The target is the PTS sugar transporter subunit IIB from Bacillota: MEIGLIRVDSRLIHGQVITKWLNYSKANVIVVVDDELSKDSFMSEIYTASAPNGIVVEILSIDDFMKNTVTHKYSNKRLLILLKNIETVYELYLRQFKMKHIQLGGLPSGVGKKAIYKAIYLNEEEINKLRDIANSGVYIDMQVIPEDTKSDLMKMIK

The starting design is an 87-residue minibinder: MSEEEEKELEEAYKEILELVKTEEMKEAVRRLYELVKGWKAGAKIMKILLGFVKEQVVFDDNDYILDMIAAAQKFVKRLKKEEEEEQ

Backbone model:
Amino acid sequence: MEIGLIRVDSRLIHGQVITKWLNYSKANVIVVVDDELSKDSFMSEIYTASAPNGIVVEILSIDDFMKNTVTHKYSNKRLLILLKNIETVYELYLRQFKMKHIQLGGLPSGVGKKAIYKAIYLNEEEINKLRDIANSGVYIDMQVIPEDTKSDLMKMIK
Amino acid sequence: MSEEEEKELEEAYKEILELVKTEEMKEAVRRLYELVKGWKAGAKIMKILLGFVKEQVVFDDNDYILDMIAAAQKFVKRLKKEEEEEQ
């Protein structure tokens, strides 16, 4: 199993942005990890229909994703892992899923959230979770589209 | 499709139309409605889309909502074609 990119983006599979990140990461499988979406078969199929032709899309609960990482299911696969929010990536971290790099994409504004970089908004709880992950040795950057300059999260929140 | 399912479809359709803000989005919803009216899964699909739209309108992300309506149209067209081929 190879990880092409772990991306946190509230839009999950969205238009030209996902096509660009597939090309950038050289992934051949999209894996969406989301407990609620994995239980919604029609919405899952709608997301699958939005993906480019020839790309396998899997929409999995956290439990099922973690099980798949210890089997041979992803042998010879390069994954684009998509997460809707910081809470999900933090749960993977707590379950000791090994990550070297996490990319933050578009995360919308809301109550208690502040702009960190471009269209990326975080509240204090999310910042603390990301700090915990970064302090364990994970590199976290921010990039909405591939043409953007990368920005190191830890440099922006310190 | 039962009369109850038709009412549920109509209610979800009208609610989505009230929530989306641009004429482009309203037209996309109307096209989806035409694809699903009278179809056995139509009410369920429209109710699921309603749930998605309710979640997303608070973020004022019209492009994302429009993209997902278009994806729903593509999904419905594929499923209806597959059902025709099974007969």
């Amino acid at each position: 199993m190879e990880i092409g990119l772990i991306r946190v983006d509230s839009r999950l599979i969205h238009g030209q942005v996902i096509t660009k990140w597939l090309n950038y990461s050289k992934a051949n499988v999209i894996v969406v990890v989301d407990d609620e979406l994995s239980k919604d078969s029609f919405m899952s199929e709608i997301y699958t229909a939005s993906a480019p032709n020839g790309i396998v899309v899997e929409i999995l609960s956290i439990d099922d994703f973690m099980k798949n990482t210890v089997t041979h299911k992803y042998s010879n696969k390069r994954l684009l892992i998509l997460l809707k929010n910081i809470e999900t990536v933090y749960e993977l971290y707590l379950r000791q899923f090994k990550m070297k790099h996490i990319q933050l994409g578009g995360l919308p504004s809301g109550v208690g959230k502040k702009a960190i970089y471009k269209a990326i908004y975080l509240n204090e709880e999310e910042i603390n979770k990301l700090r915990d992950i970064a302090n364990s040795g994970v590199y976290i950057d921010m990039q909405v589209i591939p043409e953007d300059t990368k920005s190191d999260l830890m440099k922006m929140i310190k | 499709m039962s009369e109850e399912e038709e009412k549920e479809l109509e209610e979800a359709y009208k609610e989505i139309l009230e929530l989306v803000k641009t004429e482009e989005m309203k037209e996309a919803v109307r096209r989806l409605y035409e694809l699903v009216k009278g179809w056995k899964a139509g009410a369920k699909i429209m109710k699921i889309l309603l749930g998605f739209v309710k979640e997303q309108v608070v973020f004022d992300d019209n492009d994302y909502i429009l993209d997902m309506i278009a994806a729903a149209q593509k999904f419905v067209k594929r499923l209806k074609k597959e059902e025709e081929e099974e007969q």

The target site combines a helical stretch (Phe42, Met43, Glu45, Ile46, Tyr47, Ala49, Ser50) with loop residues (Ser10, Arg11, Ile13, His14, Gly15, Asp40, Lys84, Pro108). Every structure and outcome here is a model's prediction, not a measurement. Each round changes the parent, meaning the best binder so far.

In round 1, the p.Ile45Val/p.Ala71Tyr variant is predicted to bind less avidly than the parent. It trims a side chain in binder helix 3 and adds a ring in helix 4. Neither design docks convincingly, so contacts cannot explain the drop, and the parent stays.

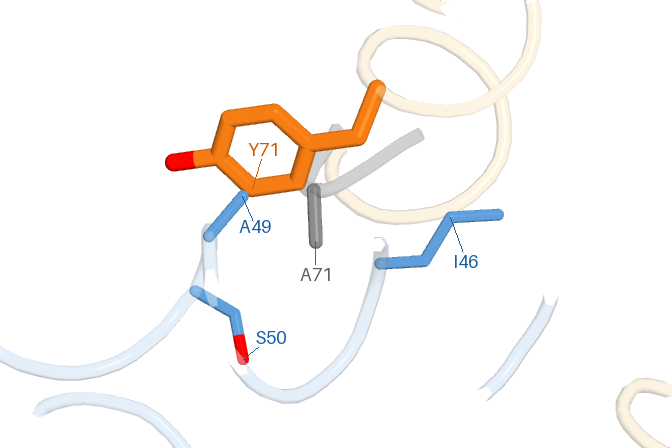
The p.Ala71Tyr change, old side chain gray and new orange, with target Ile46, Ala49 and Ser50 in blue. Only one of the repeated predictions is pictured each time, with dashes for its possible hydrogen bonds; some don't hold up in repeat predictions, and the text doesn't count them.

In round 2, the predicted affinity for p.Phe59Ile/p.Phe75Met is essentially unaltered. Two binder rings become nonaromatic hydrophobic side chains, still with no reliable placement on the target. Neither change is kept.

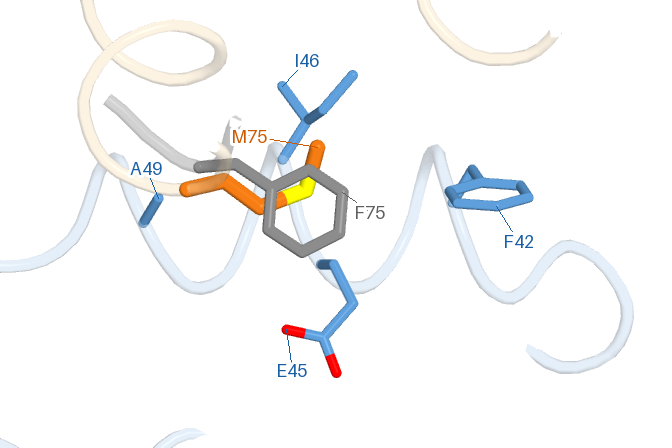
The p.Phe75Met change with target Phe42, Glu45, Ile46 and Ala49.

Relative to the parent, round 3's p.Ile45Leu/p.Asp67Leu is predicted to favor complex formation strongly. A defined complex emerges, with binder Leu45 in helix 3 against target Phe42 and binder Leu67 in helix 4 against target Ser50. Removing a carboxylate may make this face easier to bury, though neither change is tested alone. Both carry forward.

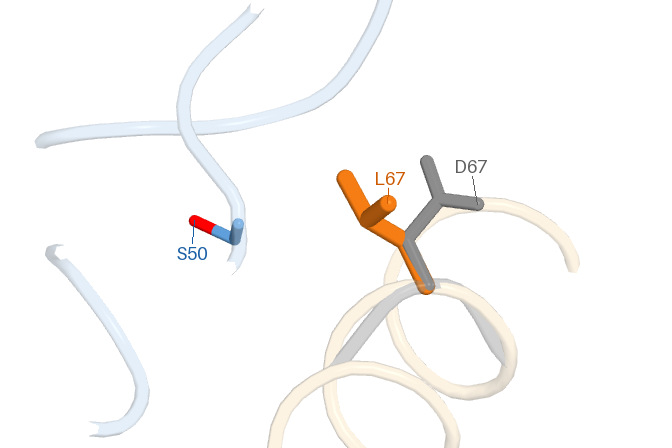
The p.Asp67Leu change with target Ser50, the old binder overlaid on the new pose.

Round 4 models p.Ala41Leu, which appears to impair binding severely. In helix 3, binder Ala41 rests on target Phe42, whereas leucine finds no lasting partner, and binder Ala72 also loses target Ile46. The larger side chain may not fit here, and alanine stays.

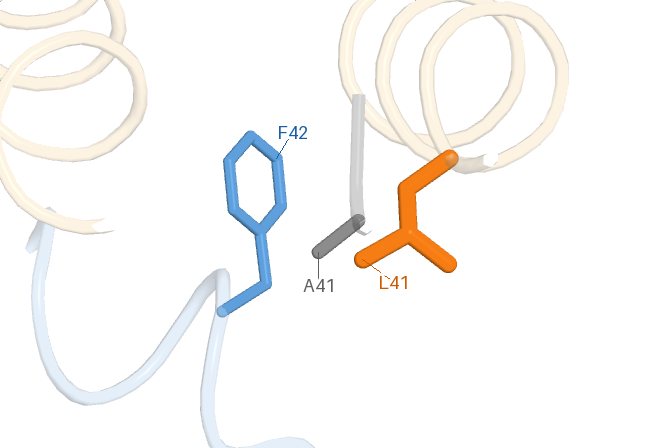
The p.Ala41Leu change with target Phe42.

By prediction, round 5's p.Tyr64His boosts binding. Histidine, in helix 4, keeps tyrosine's hydrogen bond to the target Ile13 backbone but lies against target Arg11 and His14 instead of Ile13 and His14. Binder Phe59 gains target Ser10 and Pro108, while binder Gln56 loses its hydrogen bond to target Arg11. The smaller ring may seat better against these loops. This becomes the parent.

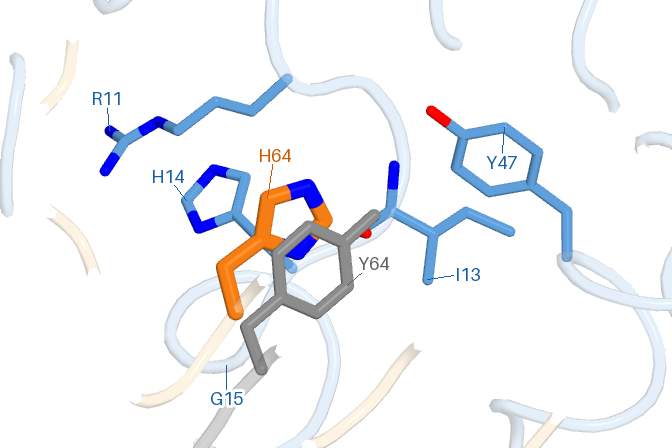
The p.Tyr64His change with target Arg11, Ile13, His14, Gly15 and Tyr47.

Round 6's p.His64Tyr/p.Met68Lys variant is expected to bind far worse. It undoes the last gain and puts a charge where binder Met68 meets target Ile46 and Tyr47. No reliable complex remains, and the lysine's share cannot be separated from the reversion's. The pair is dropped.

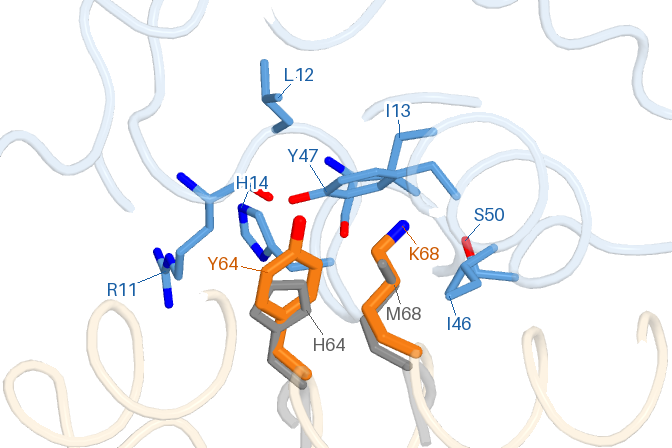
The p.His64Tyr/p.Met68Lys variant overlaid on the parent's pose, with target residues including Ile13, His14, Ile46 and Tyr47.

In round 7, the p.Val58Glu/p.Ala72Met variant is predicted to bind much less avidly. Binder Val58 has no regular partner and glutamate only grazes target Pro108 and Ser109, while Met72 keeps alanine's contact with target Ile46. Binder Phe75 gains that residue too, but binder Phe52, Glu55 and Phe59 lose target Met43, Lys84 and Ser10, respectively. Helix 3 seems to loosen, and the parent stands.

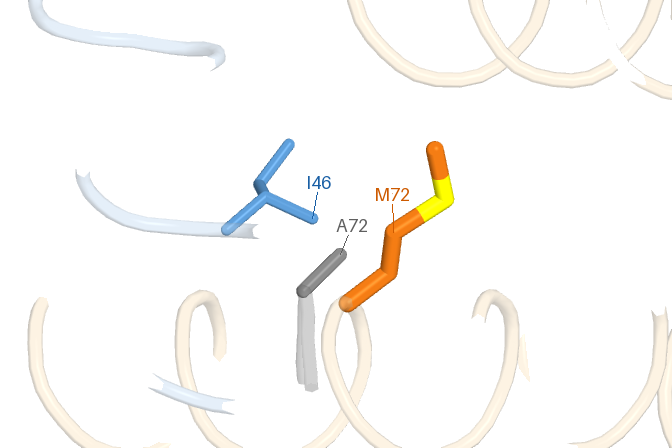
The p.Ala72Met change with target Ile46.

In round 8, the predicted affinity for p.Phe59Ala/p.Leu67Ala is heavily compromised. Binder Phe59 covers target Ser10 and Pro108, and binder Leu67 covers target Ser50. Neither alanine holds a contact, and the binder docks differently, suggesting that one or both larger side chains help position it. Both are retained.

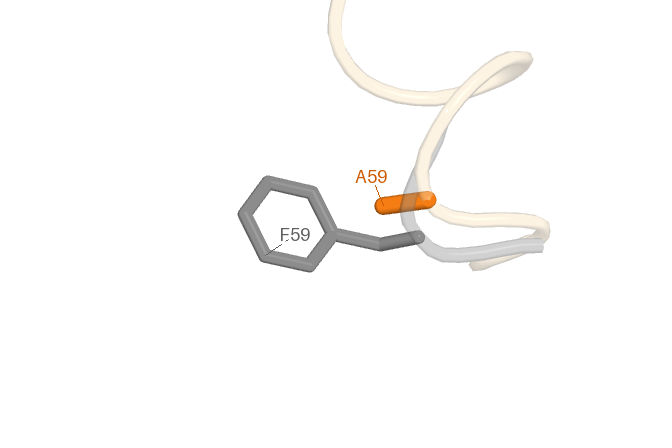
The p.Phe59Ala change, the old binder overlaid on the new pose, with no target residue near enough to draw.

Relative to the parent, round 9's p.Ala71Asp/p.Phe75Leu is predicted to disfavor complex formation sharply. In the parent, Ala71 nestles among target Ile46, Ala49 and Ser50, and Phe75 lies on target Phe42 and Glu45. The variant has no dependable placement and is discarded. Burying aspartate in that snug spot is a plausible cost, though not an isolated one.

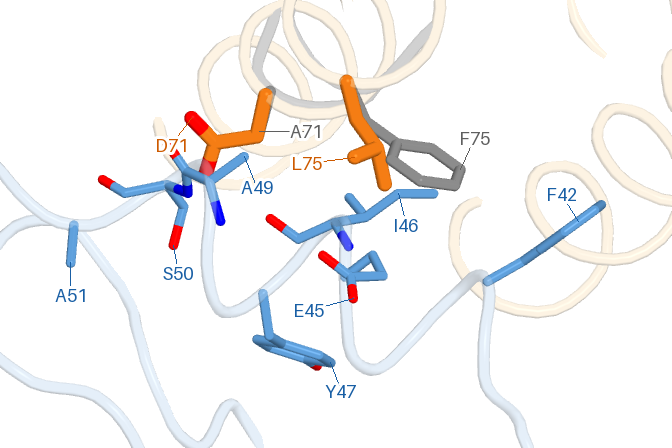
The p.Ala71Asp/p.Phe75Leu variant overlaid on the parent's pose, with target residues including Phe42, Glu45, Ile46 and Ala49.

Round 10 models p.Ala71Tyr/p.Arg78His, which appears to impair binding greatly. Docking again becomes uncertain. Tyrosine may crowd the target helix, and a shorter, mostly neutral histidine is unlikely to reproduce binder Arg78's salt bridge to target Glu45. Either could be responsible, and neither is kept.

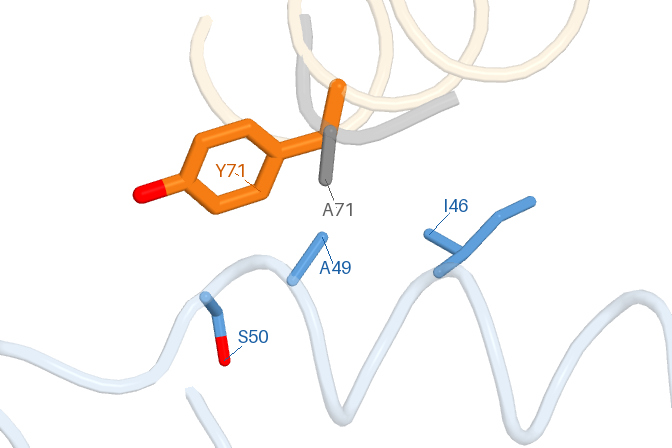
The p.Ala71Tyr change with target Ile46, Ala49 and Ser50.

By prediction, round 11's p.Ile48Glu/p.Phe75Tyr compromises binding. Binder Tyr75 preserves the contacts with target Phe42 and Glu45. Binder Glu48 still reaches target Phe42 and Met43 but brings its negative charge close to target Asp40, making repulsion the likelier explanation. The parent stays.

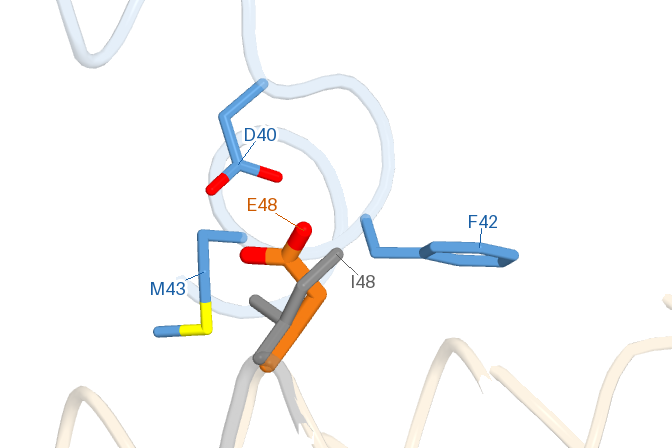
The p.Ile48Glu change with target Asp40, Phe42 and Met43.

Round 12's p.Ile48Leu/p.Ala71Gly variant is expected to bind far worse. Binder Leu48 keeps target Phe42 but loses Met43, and glycine only skims target Ile46, Ala49 and Ser50. Binder Glu55 loses its salt bridge to target Lys84, and binder Phe59 leaves target Ser10. Both changes may loosen the fit, and glycine can also destabilize a helix. Neither carries forward.

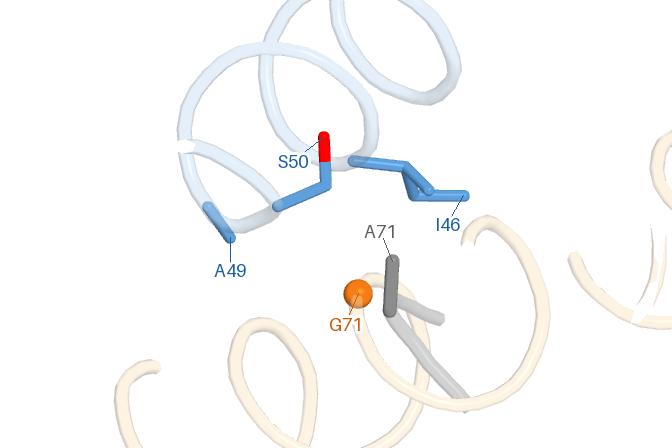
The p.Ala71Gly change with target Ile46, Ala49 and Ser50.

In round 13, the p.Met68Lys/p.Phe75Leu variant is predicted to bind more avidly, and it becomes the parent. Binder Lys68 keeps methionine's contacts with target Ile46 and Tyr47 and adds hydrogen bonds to target Ser50 and the Ile13 backbone, as suits a hydrocarbon chain with a polar tip. Binder Leu75 still meets target Phe42 and Glu45. Binder Phe52 gains target Tyr47, Leu79 gains target Phe42, and Gln56 hydrogen-bonds to the target Ser10 backbone, while binder Ala41 and Ala71 lose target Phe42 and Ser50, respectively. Both changes appear in earlier losing pairs, so their effects seem to depend on what accompanies them.

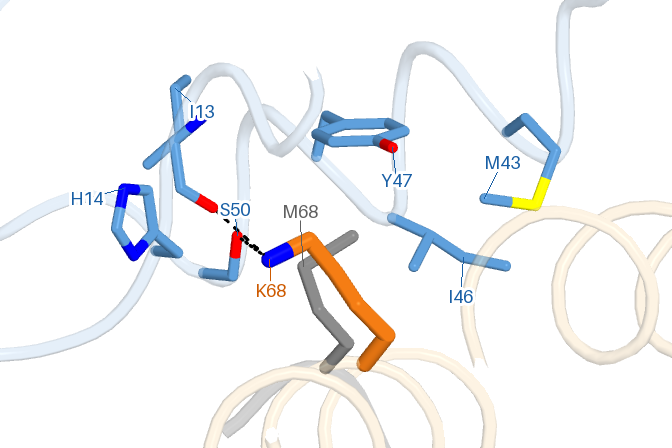
The p.Met68Lys change with target Ile13, His14, Met43, Ile46, Tyr47 and Ser50.

In round 14, the predicted affinity for p.Lys68Ala/p.Ala71Gly is severely compromised. The pair removes lysine's hydrogen bonds and packing, along with the methyl group facing target Ile46 and Ala49. No convincing complex forms, perhaps because the middle of helix 4 is left with little to offer. The parent stands.

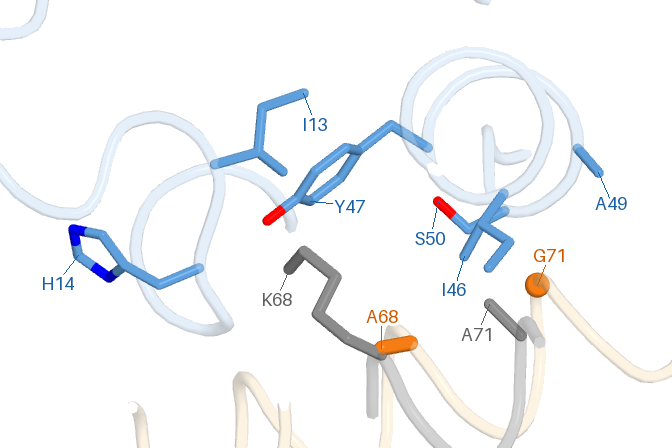
The p.Lys68Ala/p.Ala71Gly changes with target Ile13, His14, Ile46, Tyr47, Ala49 and Ser50.

Relative to the parent, round 15's p.His64Arg is predicted to disfavor complex formation strongly. Histidine sits against target Arg11 and His14, whereas the arginine variant cannot be placed reliably. A long, positive side chain may crowd or repel target Arg11. Histidine stays.

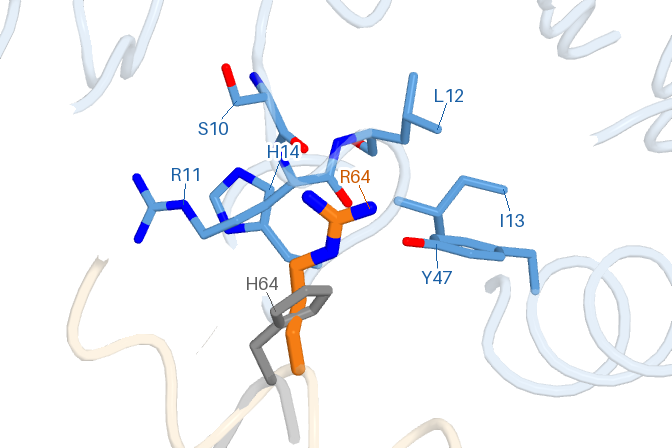
The p.His64Arg variant overlaid on the parent's pose, with target residues including Arg11, Ile13 and His14.

Round 16 models p.Asp61Glu/p.Leu79Met, which appears to impair binding severely. In the parent, loop residue Asp61 forms a salt bridge with target Arg11, and Leu79 touches target Phe42. Although charge and hydrophobicity are conserved, docking becomes uncertain, suggesting that length or shape matters at one or both positions. The pair is dropped.

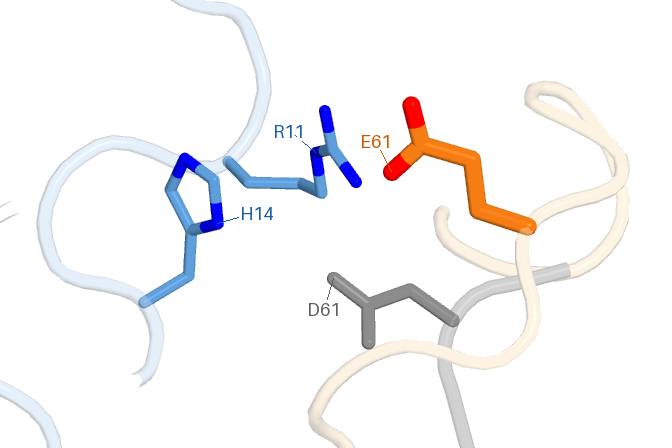
The p.Asp61Glu change overlaid on the parent's pose, with target Arg11 and His14.

By prediction, round 17's p.Phe59Glu greatly compromises binding. The ring spans target Ser10, Arg11 and Pro108, while glutamate keeps only Arg11, forming a salt bridge. The binder shifts, and its Ile48, Glu55 and Gln56 lose target Asp40, Lys84 and Ser10, respectively. The new ion pair apparently cannot replace broad packing, so phenylalanine stays.

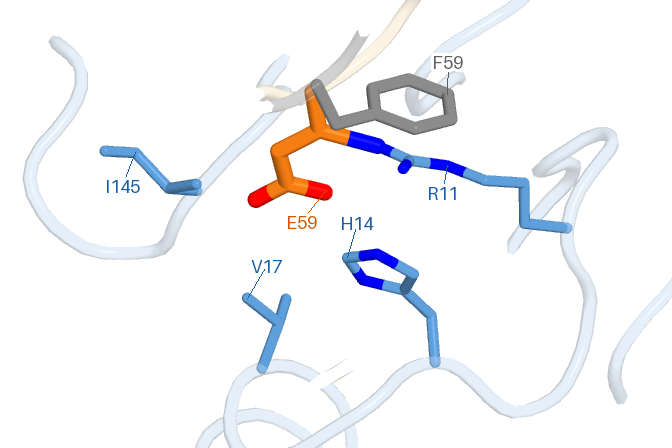
The p.Phe59Glu change with target Arg11, His14, Val17 and Ile145, the old binder overlaid on the new pose.

Round 18's p.Lys44Asp variant is expected to bind about as well as the parent. Binder Lys44, in helix 3, leans on target Phe42, which aspartate only brushes. That contact seems to contribute little, and the change is not adopted.

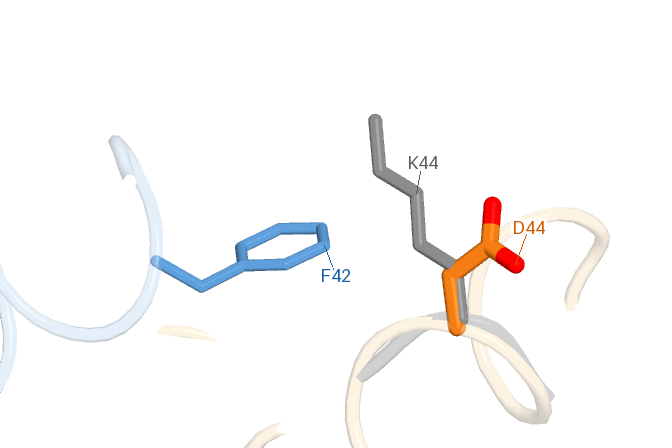
The p.Lys44Asp change with target Phe42.

The best design comes from round 13 and carries p.Ile45Leu/p.Tyr64His/p.Asp67Leu/p.Met68Lys/p.Phe75Leu. Its interface is confidently modeled, and it is predicted to bind far better than the start. Its sequence is: MSEEEEKELEEAYKEILELVKTEEMKEAVRRLYELVKGWKAGAKLMKILLGFVKEQVVFDDNDHILLKIAAAQKLVKRLKKEEEEEQ

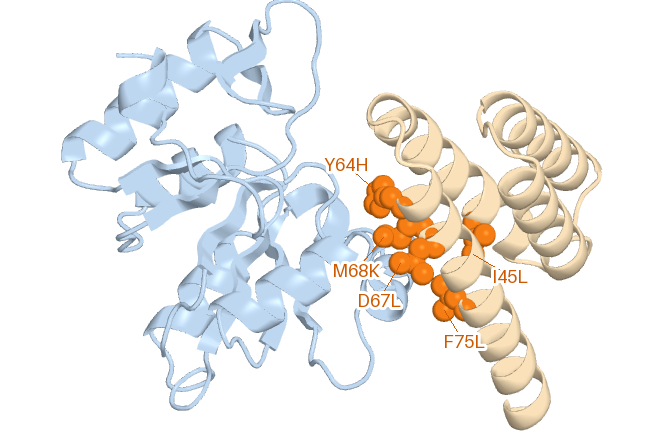
The final complex, target pale blue and binder pale orange, with side chains that differ from the start as orange spheres.

The predictions favor a binder whose helices 3 and 4 present a largely hydrophobic face to the target helix. Binder Leu45, Ile48, Leu75 and Leu79 gather around target Phe42, binder Phe52 covers target Met43 and Tyr47, and binder Leu67 meets target Ser50. The binder's small Ala71 and Ala72 lie against target Ile46. Toward the target loops, the favored binder residues are a broad ring at 59, histidine rather than tyrosine or arginine at 64, and lysine at 68 when accompanied by His64 and Leu75. Binder Glu55, Asp61 and Arg78 pair with target Lys84, Arg11 and Glu45, respectively.

Single changes argue against leucine at binder position 41, glutamate at 59 and arginine at 64, while 44 tolerates a charge reversal. Less directly, paired changes argue against an acid at 48, tyrosine, aspartate or glycine at 71, and assuming that conservative swaps at 48, 61 or 79 are harmless.